The target is a DUF937 domain-containing protein from Dokdonella, or possibly one domain of it: MALLEDILNRYLGGAAGANSAAEDFSHVAQNVPPDVLSKGIGAAFGSNATPDVGQMVAQTFANATPEQRAALLNHLAEMLGPNAGAVLGGLLGQGGAVGSVTADQAQQVDPQQVQVAVTQAQRHDPGIVDGLSDFYAQHSGLIKTLGGAALTIALAKISQHMKTA

The starting design is an 89-residue minibinder: DNFFFLDFMKLLVANQRKKLKKIDDLEELKKLRKLVEINIKNSKKQVKKEVKAMSDKKEIKEYKKEADKLLKELEKILKDVEKKIKKAQ

The predicted pose of the binder on its target:
Amino acid sequence: MALLEDILNRYLGGAAGANSAAEDFSHVAQNVPPDVLSKGIGAAFGSNATPDVGQMVAQTFANATPEQRAALLNHLAEMLGPNAGAVLGGLLGQGGAVGSVTADQAQQVDPQQVQVAVTQAQRHDPGIVDGLSDFYAQHSGLIKTLGGAALTIALAKISQHMKTA
Amino acid sequence: DNFFFLDFMKLLVANQRKKLKKIDDLEELKKLRKLVEINIKNSKKQVKKEVKAMSDKKEIKEYKKEADKLLKELEKILKDVEKKIKKAQ
């Protein structure tokens, strides 16, 4: 659409400031394919201009609703496969069934524990960053809490990918 | 991977030590104390589960040794947090 192309061109040309990135990201997230959105979020996670992945995930978790917190923890457990029980046990104090973290349980988890869990998951399997990027593509409202630098990087990557697609 | 959880505990210890060095505010120290207490409780439960699921005697001995070391490090962090709280009061 014309409005989408105008936004994307701003990030390709370098004219956009970080102050407008949250609004621009919200619009772009509604109008691009989920896999393209995920690639942009992945670029923000992988950038040396942004904090470590564990720190960024913990920040979004801290600002998430109980239901969003549960969704994130269930997705993390899914990505961990056979190691899910160990991480959920460390976070919750009891072994959980796969996919069974409730909103009430998720509220008991401190974001600092999430930072540790994601950091360990990443060290064990760097590929979890792609799965996290997919998660945030489906929960794009959460990624806005990362601030303008991360969003600008994501938007630039989305713009580049859409131009070559 | 039976040692995946021990690696998690190592990162937890490092994270908690780093936080303790950076905070001096009484209310933040009280929050950290509560978090360390929770981490000790949860880690003890998970270590017990991990050991119960193991069958190799040599592996169990090695796991218990390392787990005990890490639990002691968390207990030391708790004591150090309590000392900082007392000093800040």

The site is a mostly helical surface formed by a glycine-rich stretch of the target, around Ala86 to Gly93, and a glutamine-rich stretch from Asp110 to His124. The binder's first helix lays Phe4, Phe5, Phe8, Leu11 and Leu12 across it, while the second brings in Leu35 and hydrogen bonds from Asn39 and Asn42. Below, residues numbered up to 50 are the binder's and those from 80 onward are the target's. Every structure and effect on binding comes from computation, not experiment.

The first trial is K18E+K45I, which, relative to the starting design, seems to favor complex formation in the model. Residue 18 makes no lasting contact before or after. Lys45 lay against the target's Gly93, whereas Ile45 only grazes Gly93 and Gln94. Nearby, Asn42 adds a hydrogen bond to the Leu91 backbone, and Gln46 leaves Ala86. The new bond may help, but neither replacement can be credited alone. Both are carried forward, and this design becomes the parent, the best so far.

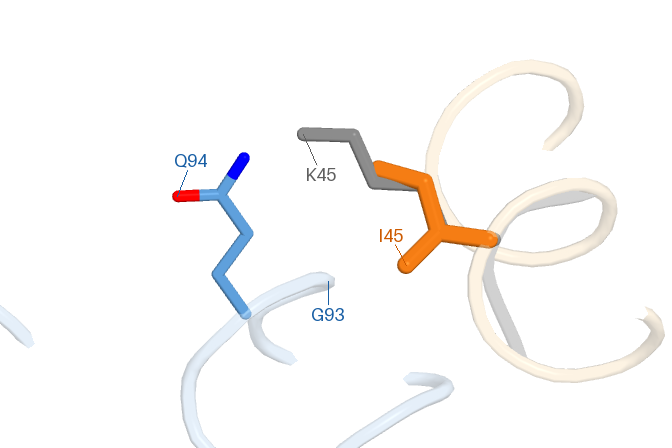
K45I beside target Gly93 and Gln94, with the old side chain gray, the new one orange and the target's residues blue. These views use one predicted model apiece and draw its polar contacts as dashes; the text follows the consensus of the predictions, so the two can differ.

The L11Y+N42V variant is predicted to lose much of the parent's affinity. Leu11 rests on the target's Thr119, Gln120 and Arg123, and Asn42 bonds to the backbone of Gly90 and Leu91. The variant cannot be placed reliably, so its contacts are unknown. Valine has no amide to make those bonds, and tyrosine may be too large for the leucine's place.

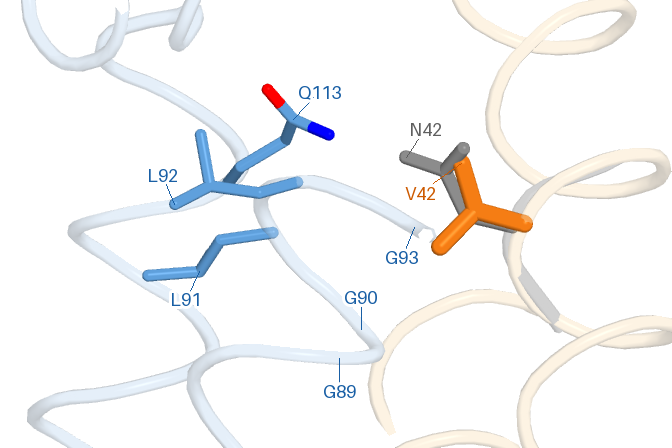
N42V laid onto the parent's pose, near target Gly90, Leu91 and Gly93.

The calculations indicate that L35M+N42Y strongly disfavors complex formation. Leu35 touched the target's Asp110, Gln112 and Gln113; methionine keeps only Gln113. Tyr42 trades the asparagine's bonds for one to the Gly85 backbone, and the binder shifts. Lys19 gains a salt bridge to Asp110, but Phe5 and Phe8 both leave Gly90. Glycine allows a close approach, which a bulky ring at 42 may obstruct.

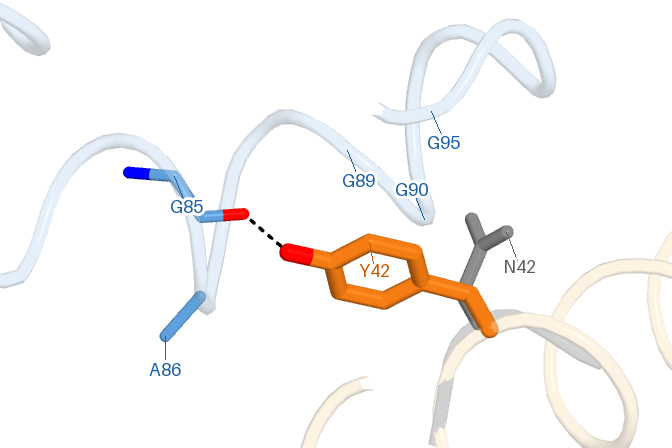
N42Y with the old binder laid onto the new pose, near target Gly85, Ala86, Gly89, Gly90 and Gly95.

Relative to the parent, F4I+I45Q seems to weaken the modelled complex greatly. Phe4 spans both stretches of the site, touching the target's Asn83, Val87, Gln120 and His124, and its backbone bonds to Gln120. Ile45 is marginal by comparison. No dependable arrangement emerges for the variant, but I suspect that the shorter, branched isoleucine cannot cover what the ring does.

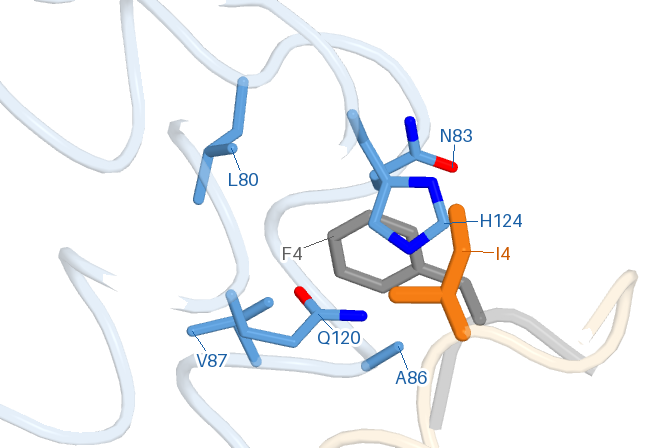
F4I among target Leu80, Asn83, Val87, Gln120 and His124.

The Q46F+E50M variant is expected to bind far more weakly than the parent. Gln46 touched the target's Gly89, and phenylalanine extends that to Gly85 and Ala86, while Met50 gives up the glutamate's faint contact with Ala86. Asn15 and Lys19 also gain interactions with Gln112. The contacts, which look richer, do not explain the loss.

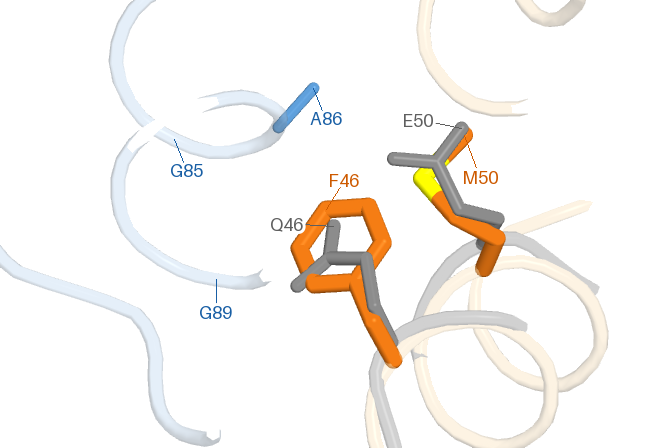
Q46F+E50M near target Gly85, Ala86 and Gly89.

By calculation, F4P+N39S heavily disfavors the complex. The model finds no convincing placement. Proline removes the ring at 4 and constrains the start of the first helix, and serine may be too short to reproduce Asn39's hydrogen bond to the target's Gln113. Either could be responsible.

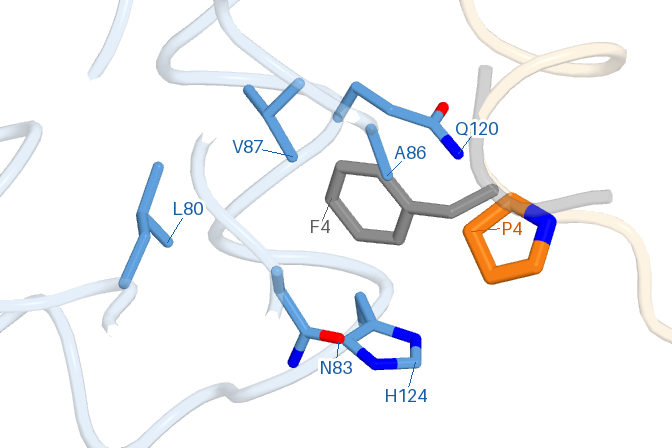
F4P among target Asn83, Val87, Gln120 and His124.

Against the parent, F4S+N15H appears to hinder predicted binding severely. Again the binder's position is unresolved. Serine offers little surface to the target's Val87 and His124, and histidine puts a ring where Asn15 met Val116. Three different replacements of Phe4 now share this result, which points to that ring, although each had a partner.

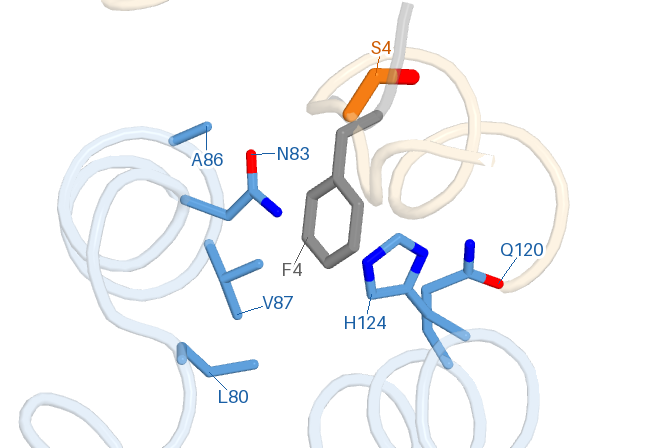
F4S with target Asn83, Val87, Gln120 and His124.

The N39I+E50Y variant is predicted to lose a great deal of affinity. Isoleucine cannot make Asn39's hydrogen bond and only brushes the target's Gln113. Tyr50 comes closer to Ala86 than glutamate did and bonds to its backbone, but Phe5 loses Gly90, and Leu11 loses Thr119 and Arg123. A new bond at the edge apparently does not pay for these losses.

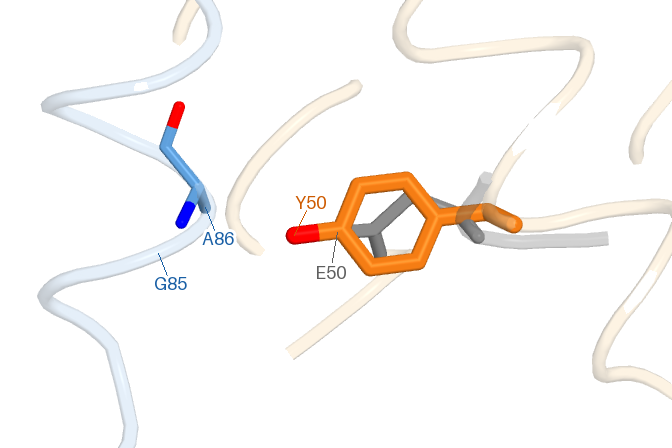
E50Y beside target Gly85 and Ala86.

The calculations put D1E+L35F well behind the parent. Asp1 only skimmed the target's Asn83, and glutamate has no stable contact. Phe35 keeps Asp110 but loses Gln112 and Gln113; elsewhere, Leu11 leaves Arg123 and Asn42 loses its bond to Gly90. Like methionine, phenylalanine covers less of this patch than leucine, suggesting that shape matters more here than hydrophobicity.

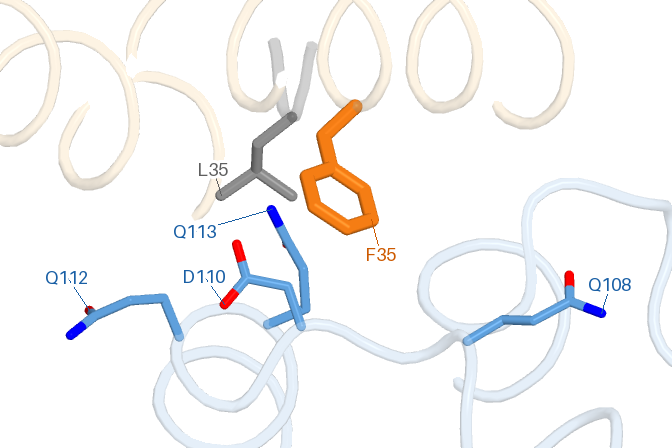
L35F near target Asp110, Gln112 and Gln113.

Relative to the parent, F4P+L11G seems to disfavor the modelled complex sharply. It strips two hydrophobic side chains from either side of the target's Gln120 and introduces two residues that are poor helix formers. With no trustworthy structure for the variant, the cause remains an inference.

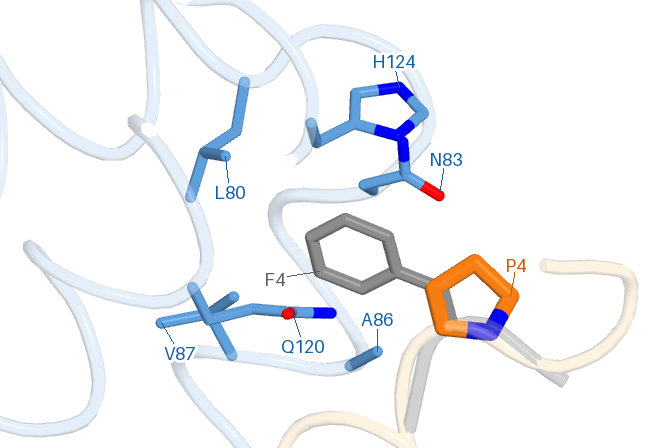
F4P laid onto the parent's pose, among target Asn83, Val87, Gln120 and His124.

The L11G+Q16D variant is expected to lose affinity, though less drastically. Residue 16 stays out of the interface. Glycine abandons Leu11's contacts with the target's Thr119, Gln120 and Arg123 and only just reaches Val116. Phe4 loses its backbone bond to Gln120, while Asn42 settles against Gly90. Since the binder can still be placed with Gly11, the larger loss in the previous trial probably owes much to Pro4.

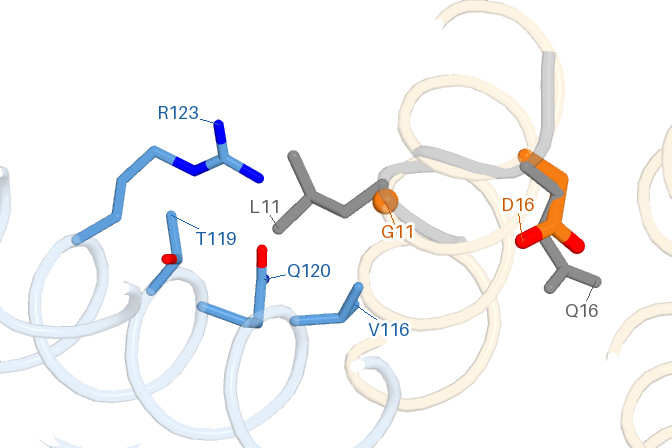
L11G+Q16D, with target Val116, Thr119, Gln120 and Arg123.

The calculations indicate that D7L+N42G is highly unfavorable to complex formation. The binding geometry is left uncertain. Asp7 had only a glancing contact with the target's Gln120, whereas glycine at 42 removes the amide that bonds to Gly90 and Leu91. Valine, tyrosine and glycine all lack that amide, a plausible common thread.

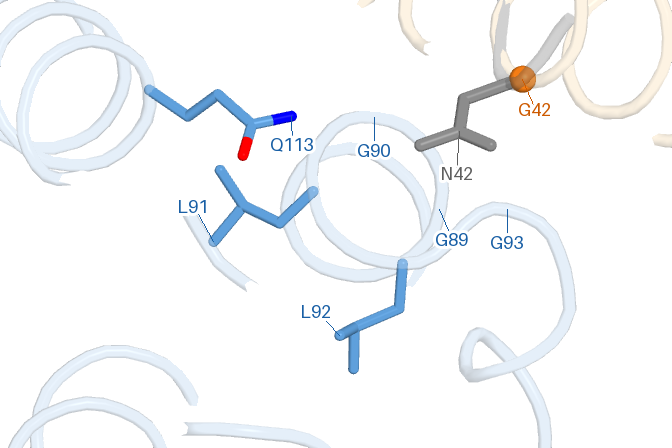
N42G laid onto the parent's pose, near target Gly90, Leu91 and Gly93.

Compared with the parent, N15R+Q46F seems to impair predicted binding greatly. Arg15 touches the target's Val116 as asparagine did, and Phe46 again spreads from Gly89 onto Gly85 and Ala86. The visible damage lies elsewhere: Phe4 loses its backbone bond to Gln120, and Asn42 its bonds to Gly90 and Leu91. The larger side chains may keep the helices from seating closely.

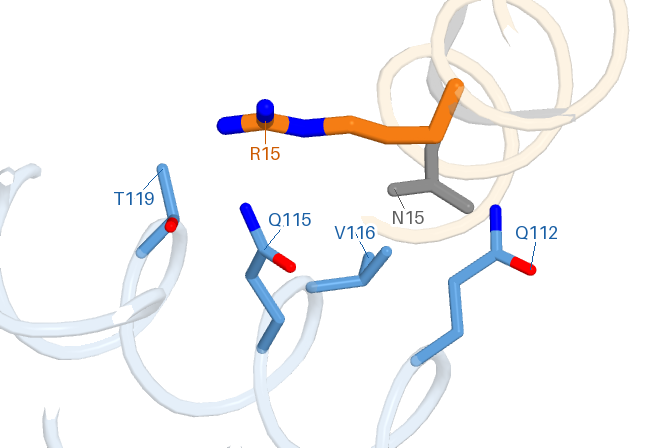
N15R near target Gln112, Gln115, Val116 and Thr119.

The K19N+I38K variant is predicted to gain affinity. Asn19 has less contact with the target's Gln112 than lysine had. Ile38 hardly reached Gln113, but the long, flexible Lys38 donates a hydrogen bond to the Gln108 backbone, and Phe8 now also meets Leu91. The added bond and nonpolar contact may explain the gain, though the replacements are not tested separately. Both are kept in the new parent.

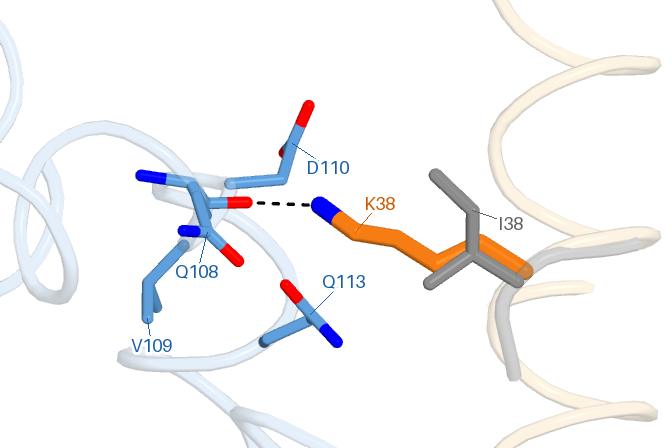
I38K near target Gln108, Val109, Asp110 and Gln113.

By calculation, N15A+Q46L strongly disfavors complex formation. In this parent, Asn15 bonds to the target's Gln112 and rests on Val116; alanine cannot make the bond and scarcely reaches either residue. Leu46 adds Ala86 to the Gly89 contact, while Leu35 loses Gln112. As with phenylalanine, extra hydrophobic contact at 46 accompanies a poorer result.

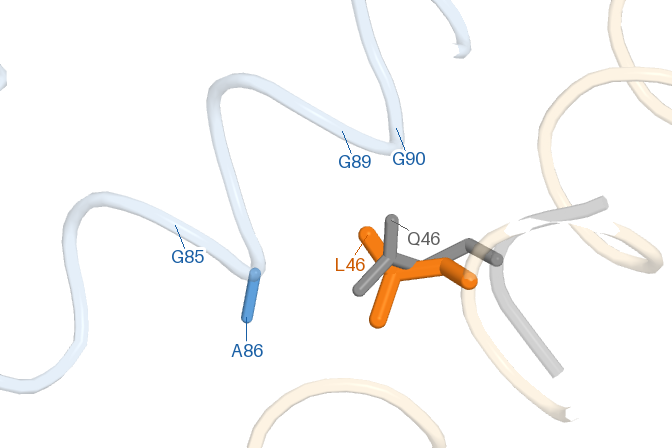
Q46L beside target Gly85, Ala86, Gly89 and Gly90.

The best design overall therefore carries K18E+K19N+I38K+K45I, and it has a confidently modelled interface and far better predicted binding than the start: DNFFFLDFMKLLVANQRENLKKIDDLEELKKLRKLVEKNIKNSKIQVKKEVKAMSDKKEIKEYKKEADKLLKELEKILKDVEKKIKKAQ

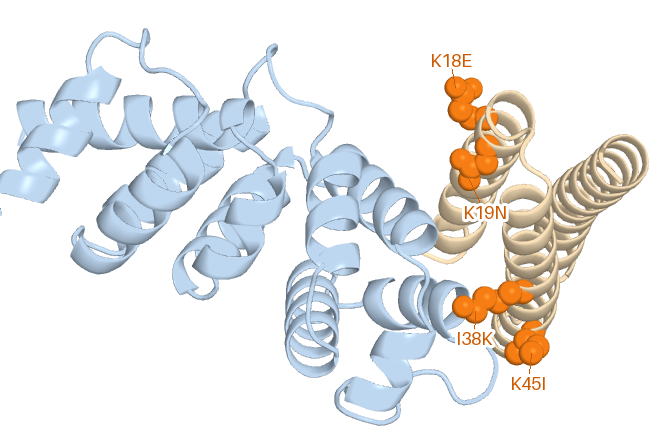
The final complex, with the target pale blue, the binder pale orange and the side chains that differ from the start as orange spheres.

For this target, the predictions favor a hydrophobic first helix: phenylalanine at 4 between the target's Leu80, Val87 and His124, and leucine at 11 against Thr119, Gln120 and Arg123. Phe5, Phe8 and Leu12 complete that face over Gly90 and Val116, although they were never varied. Leucine suits 35, beside Asp110, Gln112 and Gln113. Around these, the favored side chains make hydrogen bonds: Asn15 to Gln112, Asn39 to Gln113, Asn42 to the Gly90 backbone and Lys38 to the Gln108 backbone. Because replacements came in pairs, each preference is provisional. The predictions argue against removing the ring at 4, shrinking 11, giving up those asparagines, or adding hydrophobic bulk at 46 and 50, where extra contact with the target never came with better computed binding.